# Redesigning a minibinder against a NUDIX domain-containing protein

The target was a NUDIX domain-containing protein: MSPVPRLAARVLLLDPADRVLLLRFEDRQTDYAWWTTPGGGIRPGESPEAAARREVAEETGLSELALGPCVWLREFEFTWRGRRYRQREHIFGARVAAFEASRAGFEAQELDLLPEHRWWTAAEIERSRDRFGPRRLGAMLRELLVTGFPAEPIEIGV

The starting minibinder was: MSAGSSASASELRRDKRRRYRQYRRLLREAEEVLERLEAGEDSPELEERYDELFDRAFDLWWDLFAPTDPDAPGSHGGLSILNRLWRRFERR

Modelled complex:
Amino acid sequence: MSPVPRLAARVLLLDPADRVLLLRFEDRQTDYAWWTTPGGGIRPGESPEAAARREVAEETGLSELALGPCVWLREFEFTWRGRRYRQREHIFGARVAAFEASRAGFEAQELDLLPEHRWWTAAEIERSRDRFGPRRLGAMLRELLVTGFPAEPIEIGV
Amino acid sequence: MSAGSSASASELRRDKRRRYRQYRRLLREAEEVLERLEAGEDSPELEERYDELFDRAFDLWWDLFAPTDPDAPGSHGGLSILNRLWRRFERR
Repeated sequence: MSPVPRLAARVLLLDPADRVLLLRFEDRQTDYAWWTTPGGGIRPGESPEAAARREVAEETGLSELALGPCVWLREFEFTWRGRRYRQREHIFGARVAAFEASRAGFEAQELDLLPEHRWWTAAEIERSRDRFGPRRLGAMLRELLVTGFPAEPIEIGV
Repeated sequence: MSAGSSASASELRRDKRRRYRQYRRLLREAEEVLERLEAGEDSPELEERYDELFDRAFDLWWDLFAPTDPDAPGSHGGLSILNRLWRRFERR
């Protein structure tokens, strides 16, 4: 059987100091955590761009976003209950003015909905013992900052 | 969405909170059905109900949390809860 497709959109939000905003996802039941960009699943009938804007607003509170091009494409498979899934991610770049993403106004039982956030430099990511998605995010971000947003999206690894 | 643009961040966050409550409810219902199955109330209808609740919870989990780490044990936002429920179902 062919894998069930799942489409997602994510955004490299870059501030004036060339830091990227990452969100920390954590499951305390398994003691597993990782950092990744704002983003999520693309809904039926939703464009990748619309999904990217929606997810940034939901996860950071930023509603004015000058979304740049898709810079990276990412694909991986996983299996759940004997069913294979293939996730395809559109990762956009966006340069933004400095802002503070907010978790204010949410109750303690709702914090799973608004992950902890932090601005990271590429160098900080490369030095960190934390987990990141994509796994080589630091090195790839460093290269992106040197070369600028590419004319065509780059296929990247997990 | 206002005037061909995104809904406000406030509106989008309220909708996300509503979907989270639904996800939590589905998890509770799935666990209740599983407890009945584990207690010996073993029927095709009850198993089908469990599968339906579980699949709906999985779909909401995808919408709410959208993991990007292929090596994660399905841990963020309650997928580890879903894994635990699934393993219990398989063992009975």

All structures and binding changes here were computed rather than measured, with each outcome reflecting how a prediction rated that variant's interface.

Trial 1. The first replacements were K16→M and A66→E. Binder K16 formed a salt bridge with target E59, while loop residue A66 lay against target G40 and hydrogen-bonded to R10 through its backbone. Predicted affinity hardly moved, so the starting design remained the template, the running best on which each trial was built. E66 paired with target R10, and M16 gave up its salt bridge while reaching F106, so gains and losses may have cancelled.

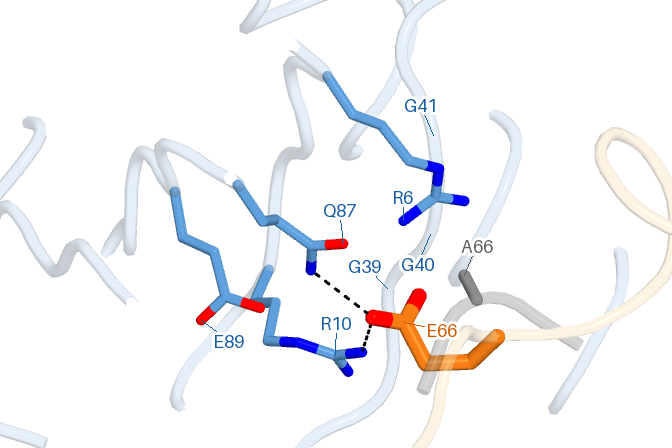
Binder A66→E near target R10, G40 and Q87, with the old side chain gray, the new one orange and target residues blue. Throughout, dashed lines are the polar contacts of just the one model drawn; the text goes by what most predictions agree on, which may be fewer bonds.

Trial 2. Next came D51→S in the binder's second helix and L82→A in its third. D51 only grazed target R81, and L82 rested on target W80. The variant scored level with the template and was set aside. S51 stayed marginal and A82 lost touch with the target, suggesting that the leucine's contact was dispensable here.

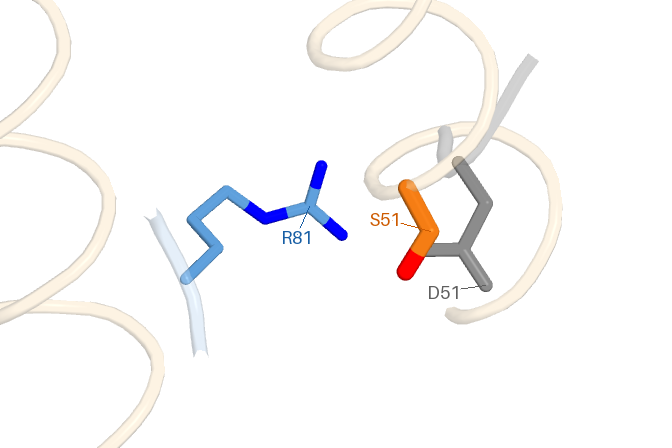
Binder D51→S beside target R81.

Trial 3. D55→N and A72→S altered a binder aspartate paired with target R81 and a loop alanine nestled against target Y32 and W34. The modelled interface was about as good as before, and the template stayed. N55 still hydrogen-bonded to R81, perhaps standing in for the salt bridge, while S72 kept only Y32.

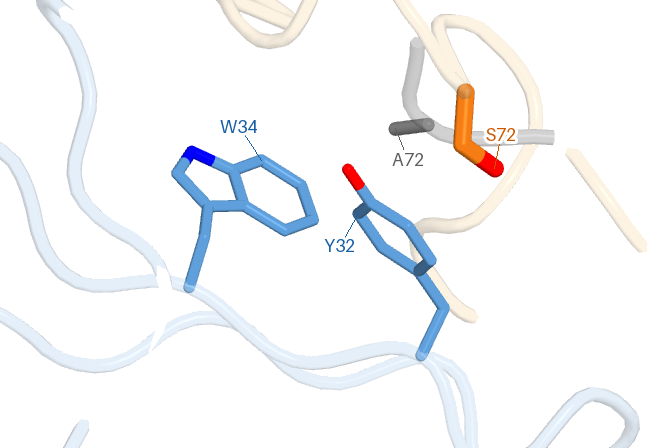
Binder A72→S beside target Y32 and W34.

Trial 4. R17→M replaced an arginine in the binder's first helix that lay against target F106 and formed a salt bridge with E110. Predicted binding held steady, and the replacement was not kept. Methionine retained both neighbours and added target L113. Binder R21 took up the pairing with E110, which may have covered for the missing charge.

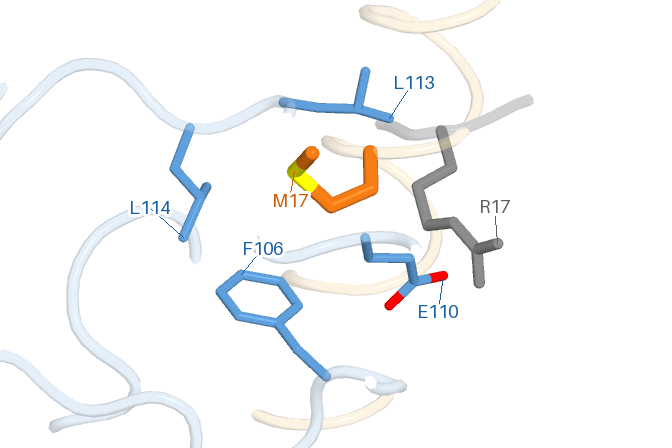
Binder R17→M among target F106, E110 and L113.

Trial 5. Y20→I and F58→M removed aromatic rings from the binder's first and second helices. Y20 touched target L113, and F58 sat against target W80 and Y85. The pair scored about the same as the template, which was retained. The binder shifted, bringing I20 against F106 and E110 and M58 against W80 and R81. Rearranged packing may have compensated for the lost rings.

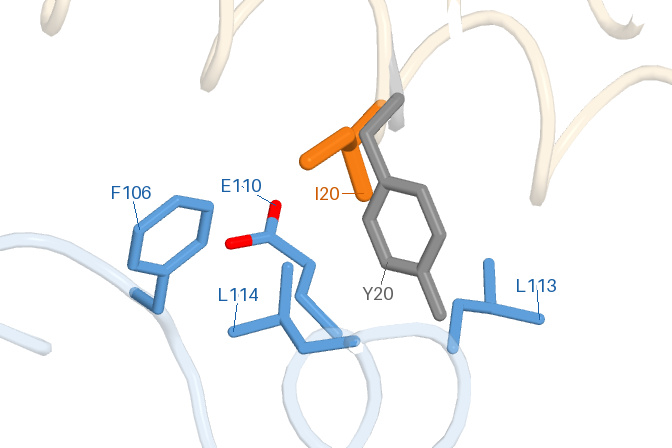
Binder Y20→I near target F106, E110 and L113, with the old binder laid onto the new pose.

Trial 6. P67→A was tried alone, in the loop after the binder's second helix. The proline made only glancing contact with target R10, W34, F76 and Q87. The replacement was predicted to strengthen binding, and this design became the template. A67 settled against target F25, although some contacts farther along the loop disappeared. Proline restricts the backbone, so a small residue without its ring probably let the loop seat more comfortably.

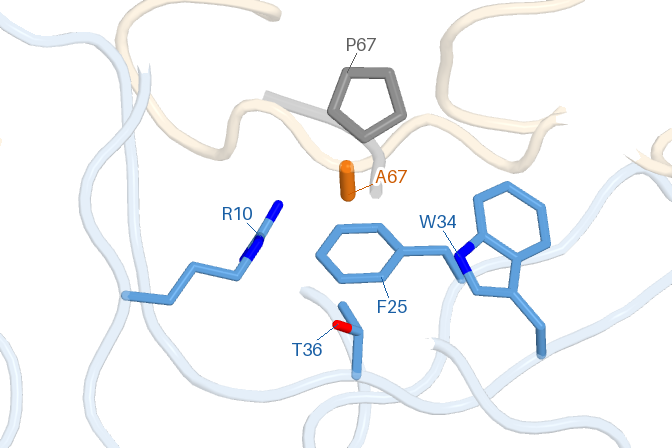
Binder P67→A near target R10, F25 and W34.

Trial 7. R24→D was combined with T68→N. Binder R24, in the first helix, leaned on target L113, while loop residue T68 touched target F78 and hydrogen-bonded to Q87. Predicted affinity was essentially unchanged, and neither was adopted. D24 no longer held any contact, but N68 preserved the hydrogen bond and also reached F76, so it seemed a workable substitute for threonine.

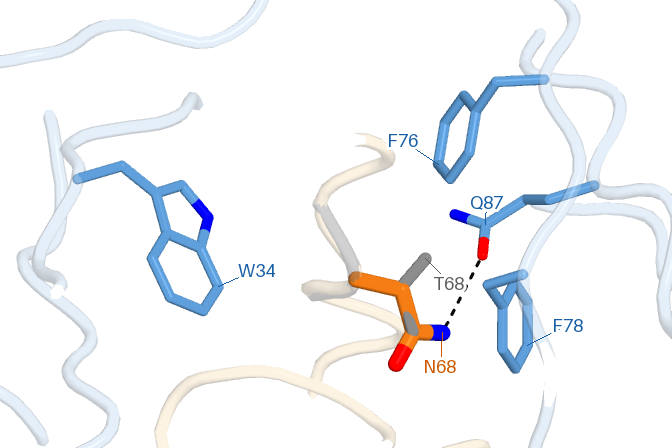
Binder T68→N among target F76, F78 and Q87.

Trial 8. R13→K and R19→L both fell in the binder's first helix. R13 hydrogen-bonded to the backbone of target E58 and E59. R19 paired with E58 but sat near the like charges of target R43 and R54. The modelled interface neither improved nor deteriorated, leaving the template in place. K13 hydrogen-bonded to target S102 instead, and L19 only brushed R43. Removing an attraction together with a repulsion may have evened out.

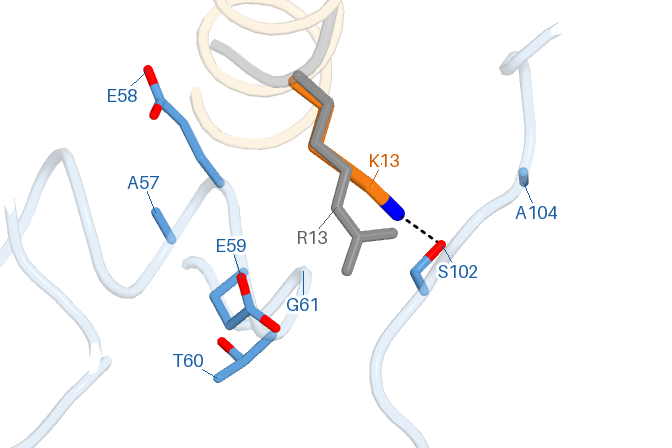
Binder R13→K near target E58, E59 and S102.

Trial 9. The replacements were W62→D and R84→T. Binder W62, late in the second helix, spread across target R6, L7, A8, G41 and Q87, and R84 in the third helix touched target Q29. Predicted stability stayed much the same, and the variant was dropped. T84 drew back from Q29, while D62 formed a salt bridge with R6 and a backbone hydrogen bond with G41. The large ring was apparently not essential.

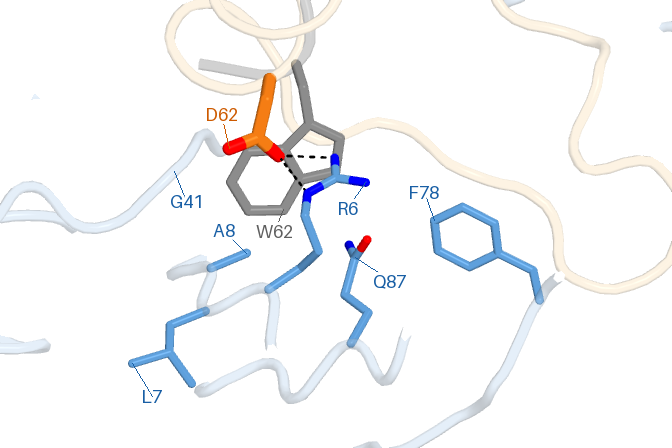
Binder W62→D near target R6, G41 and Q87.

Trial 10. M1→P changed the binder's first residue, which had no lasting target contact, and F54→L changed a second-helix residue lying against target W80 and R81. Predicted affinity rose, and both entered the template. P1 remained away from the target and L54 kept only R81. Elsewhere, binder F58 reached target Y85, and binder M62's predecessor W62 and S75 gained backbone hydrogen bonds to target G41 and T79. The smaller leucine may have let the binder sit closer, though it was never tested alone.

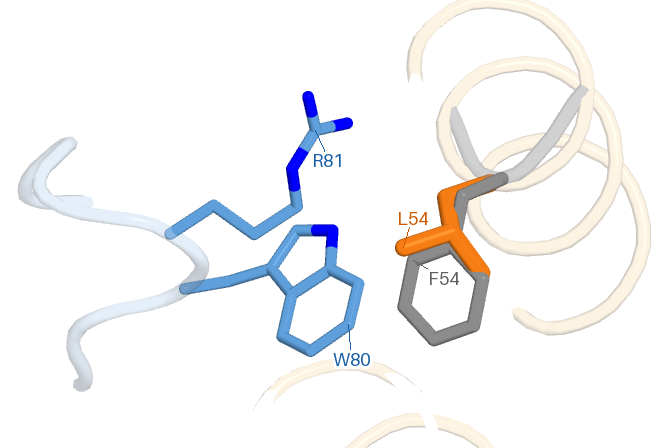
Binder F54→L beside target W80 and R81.

Trial 11. D51→N and D69→E modified two binder aspartates. D51 by now formed a salt bridge with target R81, and loop residue D69 lay against target Y32 and W34, hydrogen-bonding to the tyrosine. Together they were predicted to destabilize the complex and were discarded. N51 held R81 through hydrogen bonds, while E69 kept its bond to Y32 and paired with R135 but lost the aromatic packing. The binder also shifted, so lost charge, a longer loop side chain or both could have been responsible.

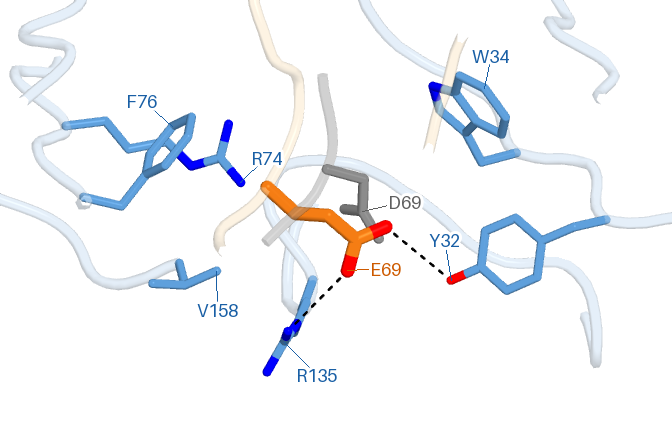
Binder D69→E near target Y32, W34 and R135.

Trial 12. Y20→V and W62→M made two bulky binder residues smaller. Y20 now contacted target F106, E110, L113 and L114, with hydrogen bonds to the backbone there, and W62 lay against target R6, G41, F78 and Q87. The modelled interface improved, and both were carried forward. V20 kept F106, E110 and L113, M62 kept R6 and the backbone bond to G41, and binder Y23 reached L113. Less bulk may have eased the fit, but credit cannot be divided, and smaller residues at these positions had brought no predicted gain in trials 5 and 9.

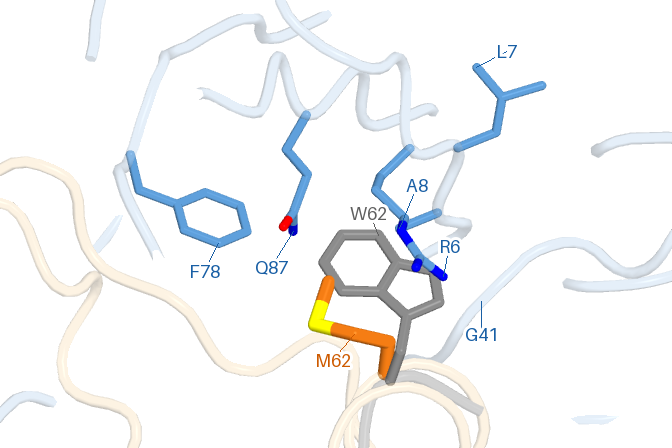
Binder W62→M near target R6, G41, F78 and Q87.

Trial 13. D59→E and S75→K lengthened two binder side chains. D59, in the second helix, paired with target R6, and loop residue S75 formed a backbone-to-backbone hydrogen bond with target T79. The variant scored on a par with the template and was not kept. Both interactions survived, probably because glutamate preserved the charge and the backbone bond needed no particular side chain.

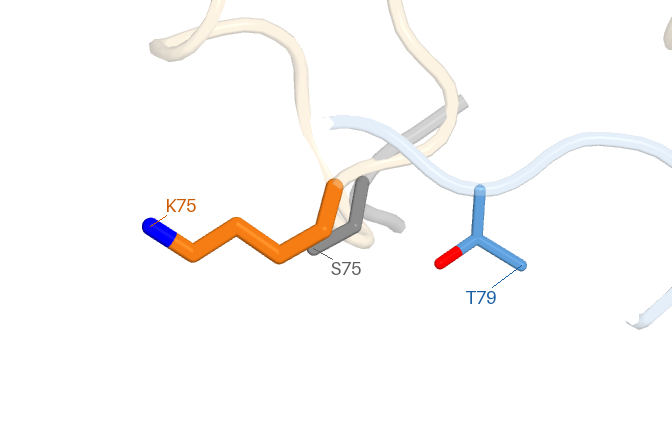
Binder S75→K beside target T79.

Trial 14. A67→I returned to the binder loop, where alanine rested against target F25. Predicted affinity fell, so alanine stayed. I67 lost F25 and merely skimmed target R10, and the binder's first helix lost hydrogen bonds from A9 and R13. With both proline and isoleucine scoring below alanine, this position seemed to have little room for a bulky or conformationally restricted residue.

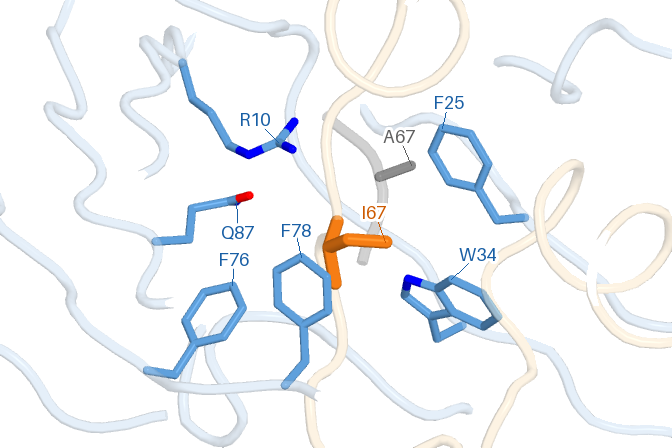
Binder A67→I near target R10, F25 and W34.

Trial 15. D55→E extended the second-helix aspartate that paired with target R81. There was no appreciable change in predicted binding, and the template stood. E55 reached both target R81 and R83, but binder D51 lost its backbone hydrogen bond to R81, possibly offsetting the added salt bridge.

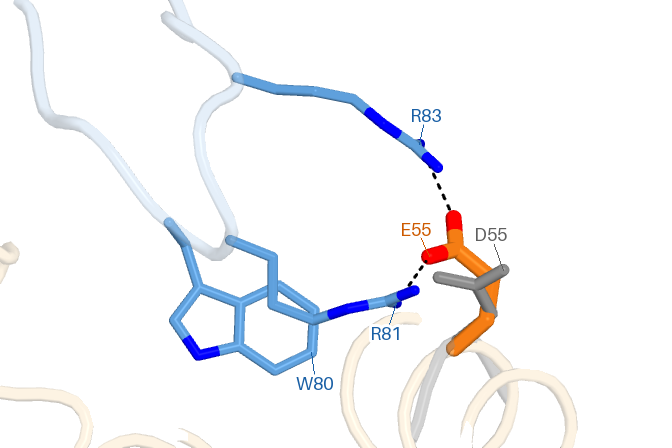
Binder D55→E beside target R81 and R83.

Trial 16. T68→V was paired with S75→K in the binder loop. T68 touched target F76 and F78 and hydrogen-bonded to Q87, while S75 held the backbone of target T79. The modelled interface was comparable, and neither replacement was retained. V68 kept the aromatic contacts without the hydrogen bond, and this time K75 only skirted T79 and W80. Neither lost bond appeared critical.

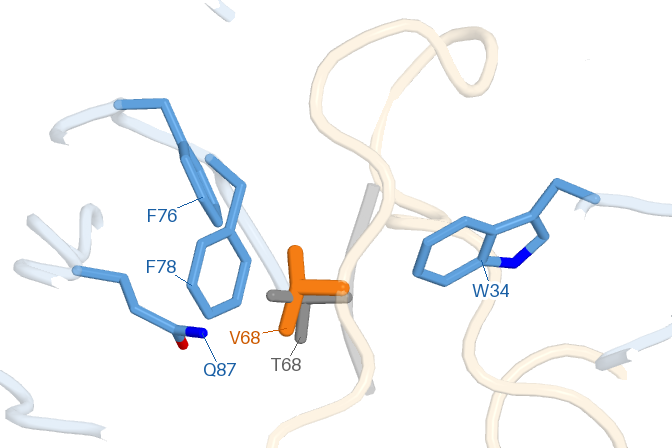
Binder T68→V among target F76, F78 and Q87.

Trial 17. S2→R changed a binder residue with no persistent target contact, and L12→I changed a first-helix residue touching target R54. Predicted affinity stayed about level, and the template was unchanged. R2 remained clear of the target, while I12 moved onto A57 and E58, apparently trading one modest contact patch for another.

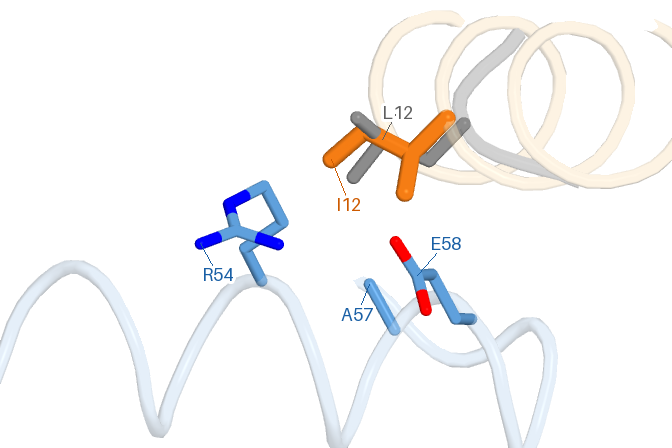
Binder L12→I near target R54, A57 and E58.

The best design overall came from trial 12 and carried M1→P, Y20→V, F54→L, W62→M and P67→A. It scored far above the starting design, with a confidently predicted interface.

Its sequence was: PSAGSSASASELRRDKRRRVRQYRRLLREAEEVLERLEAGEDSPELEERYDELLDRAFDLWMDLFAATDPDAPGSHGGLSILNRLWRRFERR

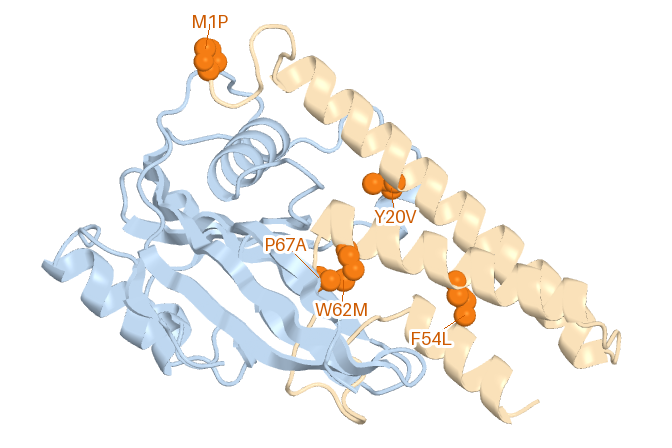
The final complex, with the target pale blue, the binder pale orange and side chains that differ from the start shown as orange spheres.

For this target, the predictions favor a close fit over sheer bulk. The clearest preference is alanine at binder position 67, against target F25. They also favor medium-sized nonpolar residues: valine at 20 against target F106 and L113, leucine at 54 beside R81, and methionine at 62 beside R6. Each arrived with a second replacement, so those preferences are less certain.

The rest of the modelled interface combines packing with complementary charge. Binder F58 meets target F78, W80 and Y85, and the loop from 68 to 73 covers target Y32, W34 and F76. Acidic binder residues face target arginines, with 51 and 55 at R81, 59 at R6, 63 at R43 and 71 at R135. Binder R13 holds the backbone around target E58. Positions 55 and 68 tolerated several side chains, and extra salt bridges did not reliably raise predicted affinity. The predictions argue against proline or isoleucine at 67, and against combining asparagine at 51 with glutamate at 69.